Designing a minibinder against a Limnospira tetratricopeptide repeat protein

The target is a tetratricopeptide repeat protein from Limnospira, or possibly one domain of it. The binder is a helical miniprotein of 93 residues.

Target sequence: LNSIGGVYRQIGQPQEALTYFQQALSITREVSDRAGEATTLNSIGGVYRDIGQPQEALTYYQQALPIRREVSDRAGEATTLNNIGVVYSNIGQPQEALKYYQQALPI

Starting binder sequence: SRADLARVYVEFKDKLKEGARSDKKDELKRLYNEWVDELSKAKTDDDKKRVSRKYLKRIFGVLGIDFDDDLFDRITFTIIIMMLALMETILFQ

Folding the sequences together gives this model.
Amino acid sequence: LNSIGGVYRQIGQPQEALTYFQQALSITREVSDRAGEATTLNSIGGVYRDIGQPQEALTYYQQALPIRREVSDRAGEATTLNNIGVVYSNIGQPQEALKYYQQALPI
Amino acid sequence: SRADLARVYVEFKDKLKEGARSDKKDELKRLYNEWVDELSKAKTDDDKKRVSRKYLKRIFGVLGIDFDDDLFDRITFTIIIMMLALMETILFQ
Repeated sequence: LNSIGGVYRQIGQPQEALTYFQQALSITREVSDRAGEATTLNSIGGVYRDIGQPQEALTYYQQALPIRREVSDRAGEATTLNNIGVVYSNIGQPQEALKYYQQALPI
Repeated sequence: SRADLARVYVEFKDKLKEGARSDKKDELKRLYNEWVDELSKAKTDDDKKRVSRKYLKRIFGVLGIDFDDDLFDRITFTIIIMMLALMETILFQ
């Protein structure tokens, strides 16, 4: 129902949210929670997208995507693919965006 | 401490997976939705932390996890984000 990437708006400013997510990322890596790692990476990408830093957003989304494939999280994979597509669309690359939307469709 | 947070994270995740396969699932989903709703209405950081402590205590009770009062005294938005993320991922998949 609620996107984890959207919840940060209720708890703080984007820079504060990035701090919280970086700490969460470190914990998920420490305990080898690959699914949690991908969720956290996707959330960081969302924050960067929201504050107008699309290259940083893509960097984090691209890290989340292979992990979501690794753990067979098909719903999460589709979410991340759509998020990448939105970033490319927002920066005026609709043909690149379509490539990612098309990967998300059969999910 | 950092080690305590990692331990609580793993215990919460494991118990949440167990709860999601049990008759507790609907109650856990309801508590998640109420927690998010009350967070959206809270105006100060202290209120957000107080709301979150209330719901985490209830959720730990449902899961059979001892609620550590030291965790509450040190509740941070990192803890809040991590626990909400686990609940959304495990309960709404």

The site is a mostly helical surface of the target, with hydrophobic residues such as I4, I11, Y20, F21, I27 and V31 bordered by polar ones such as Q10, Q23, E30 and D33. The starting binder meets it mainly through helices 1 and 4. All structures and binding effects here are computed, not measured, and may be mistaken. Each mutant is made from the running best and compared with it.

1. I75Y, in binder helix 4, is predicted to be beneficial. Neither isoleucine nor tyrosine holds a steady contact with the target, so there is no direct explanation. Elsewhere, binder Y9 gains packing on target T28 and binder L84 on target Y8, while binder D45 comes near the similarly charged target E16. The tyrosine may act indirectly, by altering how the helices sit. This mutant becomes the running best.

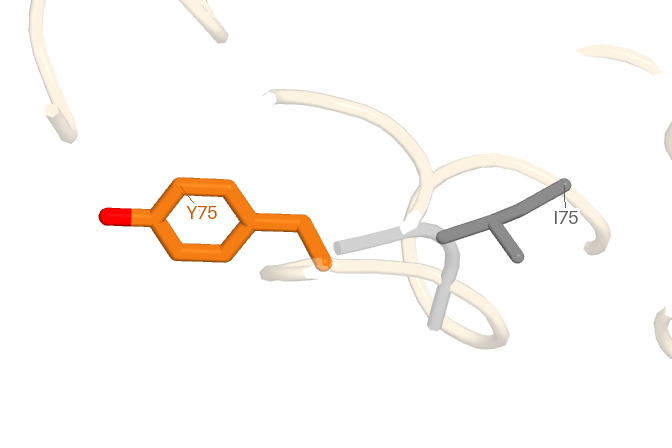
I75Y, with the old side chain in gray and the new in orange; target residues, blue in the close-ups, are too distant to appear here. Here and below, any dashes link polar atoms that lie close in one sampled model; the text goes by what most predictions agree on, which may be fewer bonds.

2. K48T in helix 3 with M82W in helix 4 is predicted to bind much more weakly. Binder K48 donates a hydrogen bond to the backbone of target Q10, whereas the short threonine only grazes target I11. Tryptophan covers target A24 and I27 as methionine does, but binder L5 and Y9 lose I27, and binder T78 loses its packing on target Q23. The bulky ring may push its neighbors away, though the two replacements cannot be judged separately.

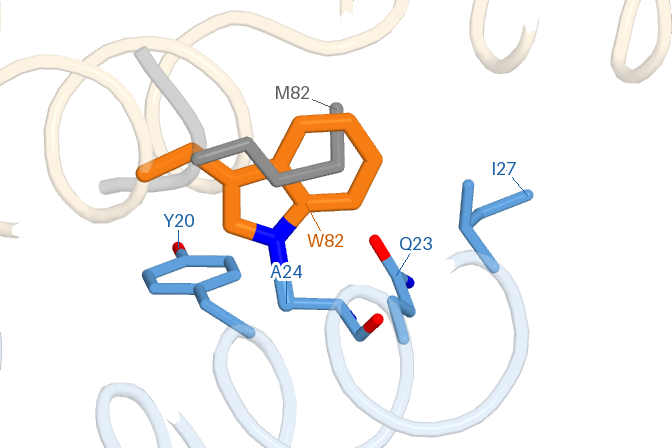
M82W beside target Y20, Q23, A24 and I27.

3. A6K, in helix 1, is predicted to be neutral. The alanine hardly reaches target I27, E30 and V31, while lysine lies against them and forms a salt bridge with E30. The extra contacts bring no clear gain, perhaps because ordering a flexible side chain and stripping water from its charge offset the attraction. The running best keeps alanine.

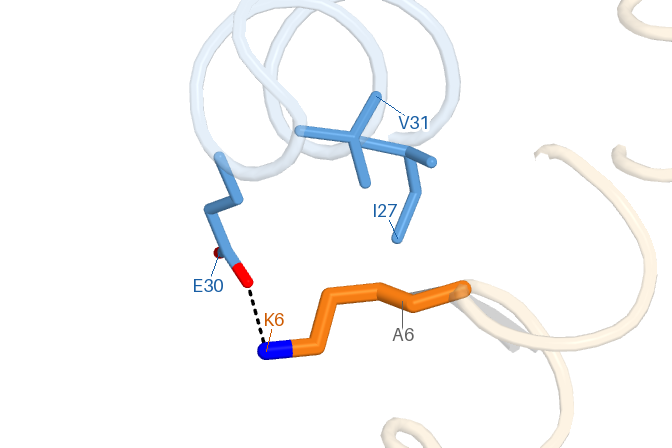
A6K with target I27, E30 and V31.

4. Combining Y9P in helix 1 with F77Y in helix 4 is predicted to be very harmful. In the running best, binder Y9 rests on target I27, T28 and V31 and hydrogen-bonds to D33, while binder F77 lies on target I11 and Y20. The mutant cannot be placed reliably on the target, so its contacts are unknown. Proline removes the ring and tends to disrupt helices, making it a plausible cause, but the new hydroxyl at 77 could also contribute.

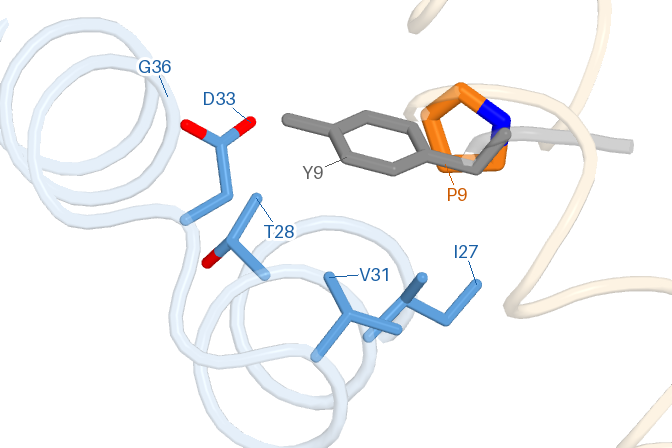
Y9P with target I27, T28, V31, D33 and G36.

5. The mutant carrying R2I and K13S, both in helix 1, is predicted to bind more weakly. Binder R2 hydrogen-bonds to target S26, packs on I27 and pairs with E30, whereas isoleucine merely brushes Q23 and I27. Serine gives up the salt bridge from binder K13 to target D33, and binder L5 also loses target I27. Removing both positive charges from this acidic edge may explain the result, though their shares are unknown.

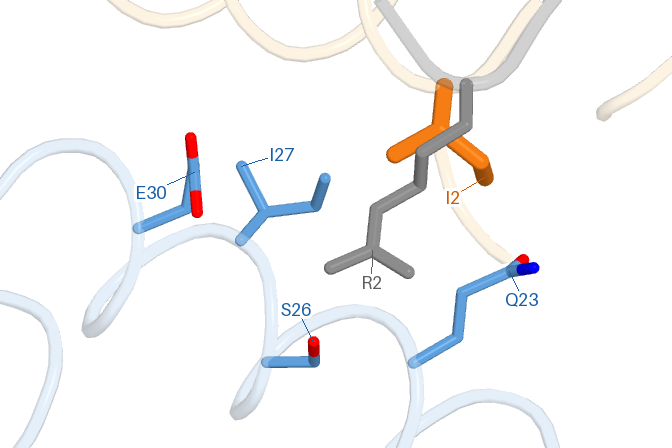
R2I near target Q23, S26, I27 and E30.

6. E88D in helix 4 and Q93D at the binder's C-terminus are together predicted to be harmless. The shorter aspartate at 88 nearly loses the packing that glutamate makes on target I4. Binder Q93 only skims target D73 and A75, and its replacement puts a negative charge near D73. Both changes look unfavorable, so these peripheral contacts may count for little. Neither replacement is kept.

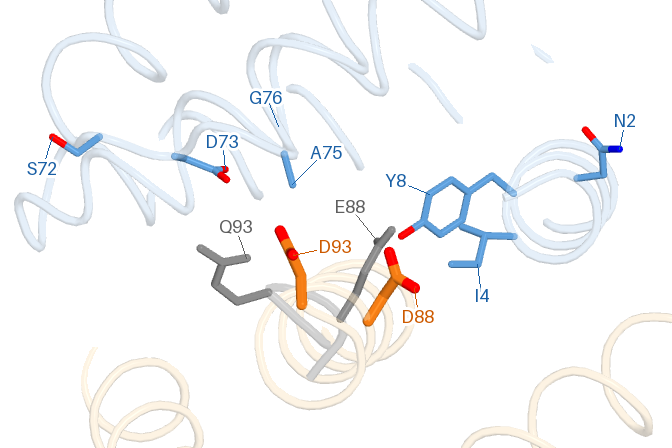
E88D and Q93D, with target residues including I4, Y8, D73 and A75.

7. With Y9I and F77K, the binder is predicted to bind far more weakly. Again no dependable pose emerges. Isoleucine lacks the broad ring and hydroxyl that binder Y9 presents to the target from I27 to D33, and lysine brings a charge to where binder F77 covers target I11 and Y20. Either could be costly, and this pairing cannot tell them apart.

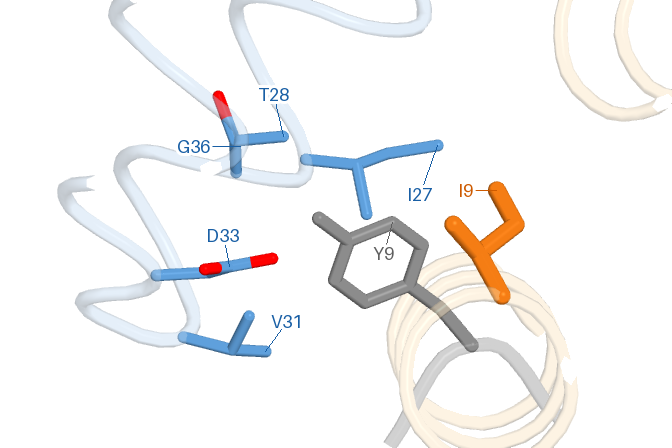
Y9I with target I27, T28, V31, D33 and G36.

8. For L84F, in helix 4, the predicted binding is essentially unchanged. Leucine packs on target Y8, while phenylalanine packs on the neighboring V7, and binder K48 gains packing on target Q10. Trading one hydrophobic contact for another seems an even exchange, so leucine stays.

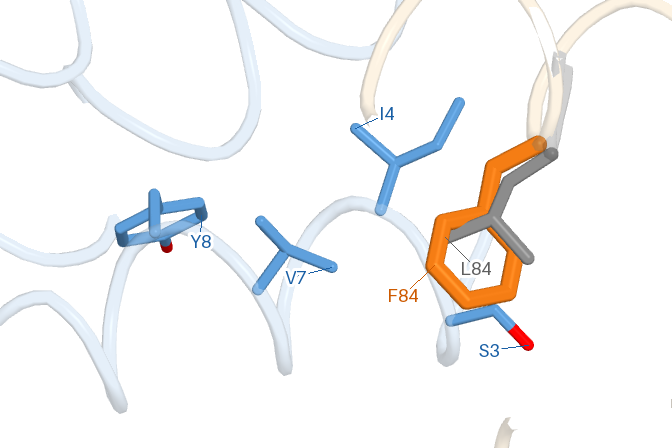
L84F near target S3, I4, V7 and Y8.

9. F77M with L84H, both in helix 4, is predicted to be neutral. Methionine keeps the packing on target I11 and Y20 and adds Y8. Histidine leaves Y8 to pack on target I4 and hydrogen-bond to the backbone of I4 and G5. Binder W35 and L39 also gain contact with I4. A flexible hydrophobic side chain can apparently replace the ring at 77, at least in this combination. The running best is unchanged.

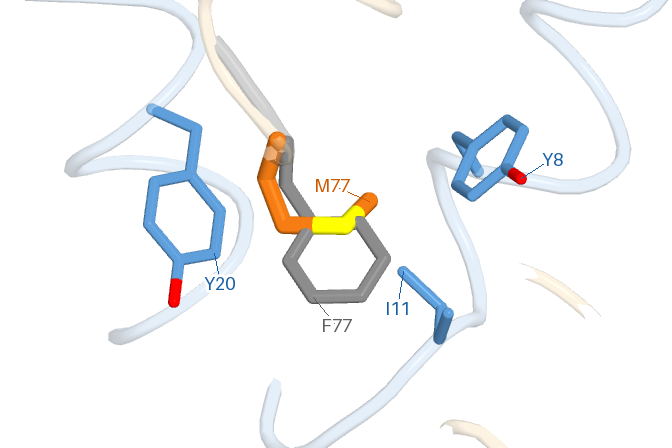
F77M against target Y8, I11 and Y20.

10. I81F, in helix 4, is predicted to be strongly deleterious. Isoleucine sits against target Y8, Y20 and F21. Phenylalanine retains these and adds I11, but binder L84 loses target Y8. The contacts alone do not explain so large an effect. The ring may be too big for a space that isoleucine fills well, a reminder that touching more residues need not mean fitting better.

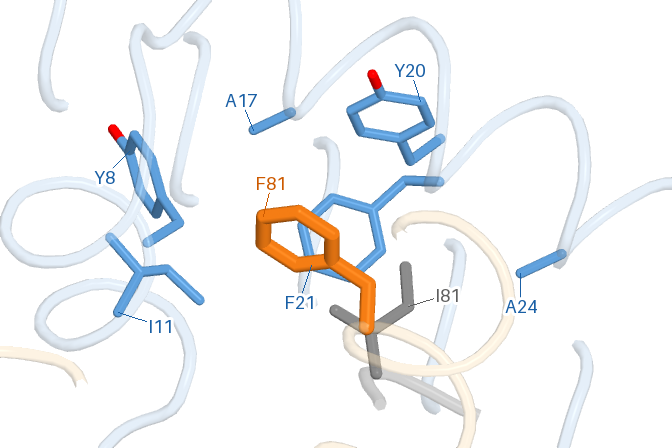
I81F among target Y8, I11, A17, Y20, F21 and A24.

11. Y32K in helix 2 together with I81D is predicted to bind much more weakly. Binder Y32 ordinarily packs on target I4 and binder I81 on the target's aromatic cluster, but this mutant has no trustworthy pose. Burying aspartate among those rings would probably be expensive, since they replace its water poorly. That fits a need for a snug hydrophobic residue at 81, although Y32K may share the blame.

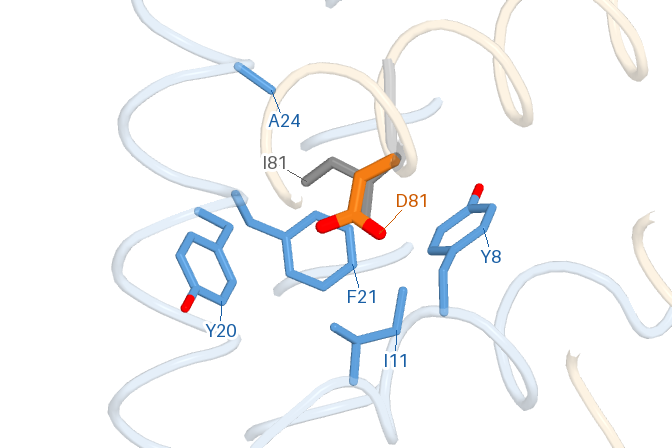
I81D laid onto the earlier pose, with target Y8, I11, Y20, F21 and A24.

12. The pair R2K and D45E, in helices 1 and 3, is predicted to be harmless. Lysine loses arginine's bonds to target S26 and E30 and only just reaches I27. Glutamate at 45 stays near target E16, preserving the like-charge pairing. Binder S40 and K48 gain contacts with target Q10, which may compensate. The specific bonds of R2 thus look dispensable here, though the running best retains both original residues.

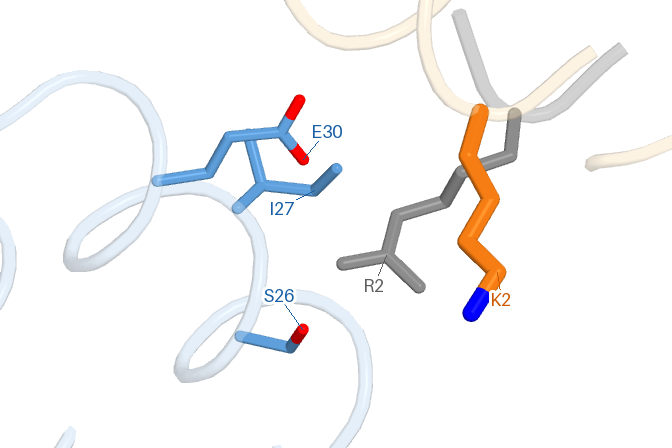
R2K near target S26, I27 and E30.

13. L39F in helix 2 with A85Q in helix 4 is predicted to bind more tightly. Phenylalanine keeps leucine's packing on target V7 and extends to I11. Alanine scarcely meets target Y8 and T39, whereas glutamine packs on both, gains a backbone hydrogen bond with Y8, and hydrogen-bonds to target T40 and S43. Its amide, both donor and acceptor, seems well suited to those hydroxyls. Either replacement may supply the gain, and both enter the running best.

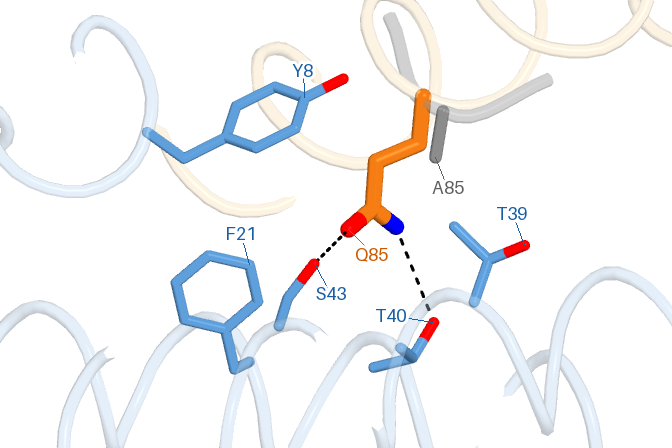
A85Q with target Y8, F21, T39, T40 and S43.

14. V10I in helix 1 plus Q85K is predicted to be deleterious. Isoleucine packs on target V31 just as valine does. Lysine at 85 lies on target I4 and T39 but loses glutamine's hydrogen bonds with Y8, T40 and S43, and binder Y32 comes off target I4. The lost hydrogen bonds are the likelier cause, although V10I is not tested alone.

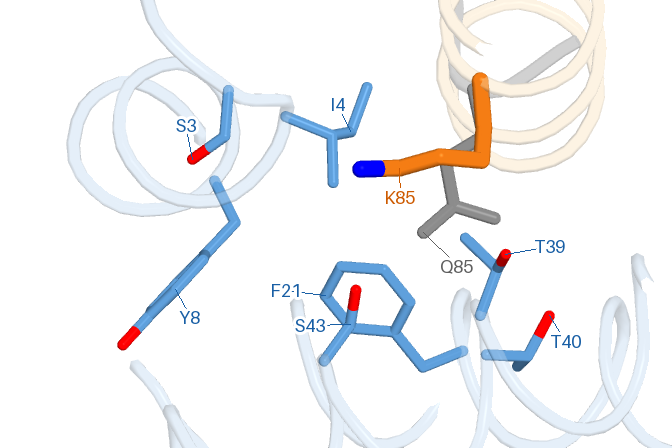
Q85K with target residues including I4, Y8, T39, T40 and S43.

15. Y9F is predicted to weaken binding. The ring still packs on target I27, T28, V31 and D33, but the hydrogen bond to D33 disappears. Because only a hydroxyl is removed, this is good evidence that the bond matters. Proline and isoleucine, tried earlier at this position, also lack that group.

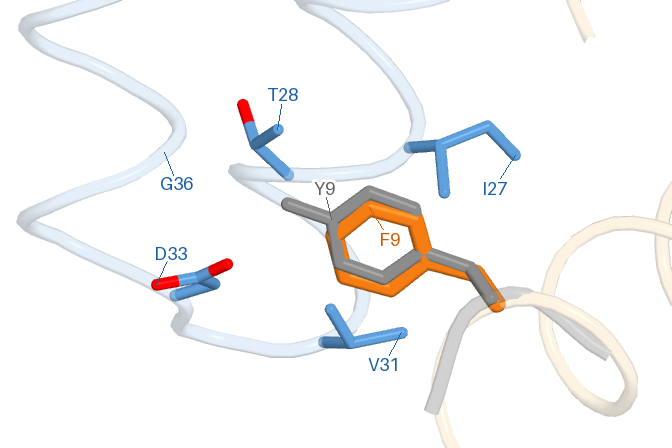
Y9F against target I27, T28, V31, D33 and G36.

16. Y32I with L84Y is predicted to be neutral. Isoleucine at 32 loses contact with target I4. Tyrosine at 84 gives up leucine's backbone hydrogen bond with target Y8 but packs on I4, G5 and Y8. Binder I80 gains packing on Y8 as binder Q85 loses it. Coverage of this patch seems to be redistributed without net benefit, and neither replacement is kept.

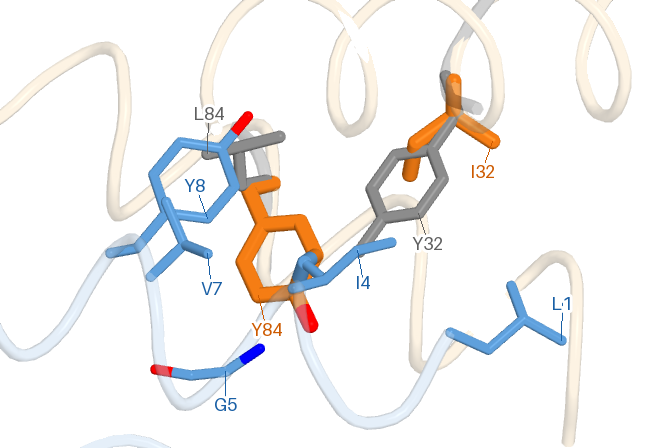
L84Y and Y32I near target L1, I4, G5, V7 and Y8.

The overall best is mutant 13, which carries I75Y, L39F and A85Q. It has a confidently modelled interface and is predicted to bind much more tightly than the starting design.

Final binder sequence: SRADLARVYVEFKDKLKEGARSDKKDELKRLYNEWVDEFSKAKTDDDKKRVSRKYLKRIFGVLGIDFDDDLFDRYTFTIIIMMLQLMETILFQ

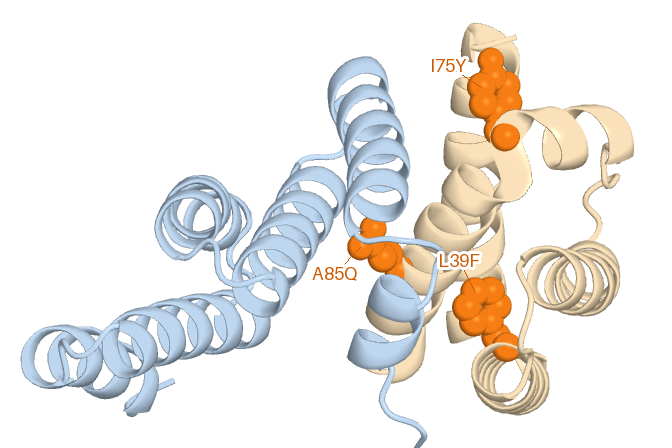
The final complex, with the target pale blue, the binder pale orange and the side chains that differ from the start as orange spheres.

The predictions favor a closely fitted hydrophobic center, with binder I81 against target Y20 and F21, flanked by M82 on target A24 and I27 and by phenylalanine, or perhaps methionine, at binder position 77. Around it they favor well-placed hydrogen bonds: tyrosine at 9 for target D33, and glutamine at 85 for target T40 and S43, the latter gained together with F39 on target V7 and I11. Tyrosine at 75 is also favored, though it makes no steady contact. Positions 6, 84 and 88 appear more tolerant.

The predictions argue against phenylalanine at 81, losing the hydroxyl at 9, and removing the positive charges at 2 and 13 together. On evidence from paired replacements only, they also discourage charges at 77, 81 or 85, and tryptophan at 82 combined with the loss of K48.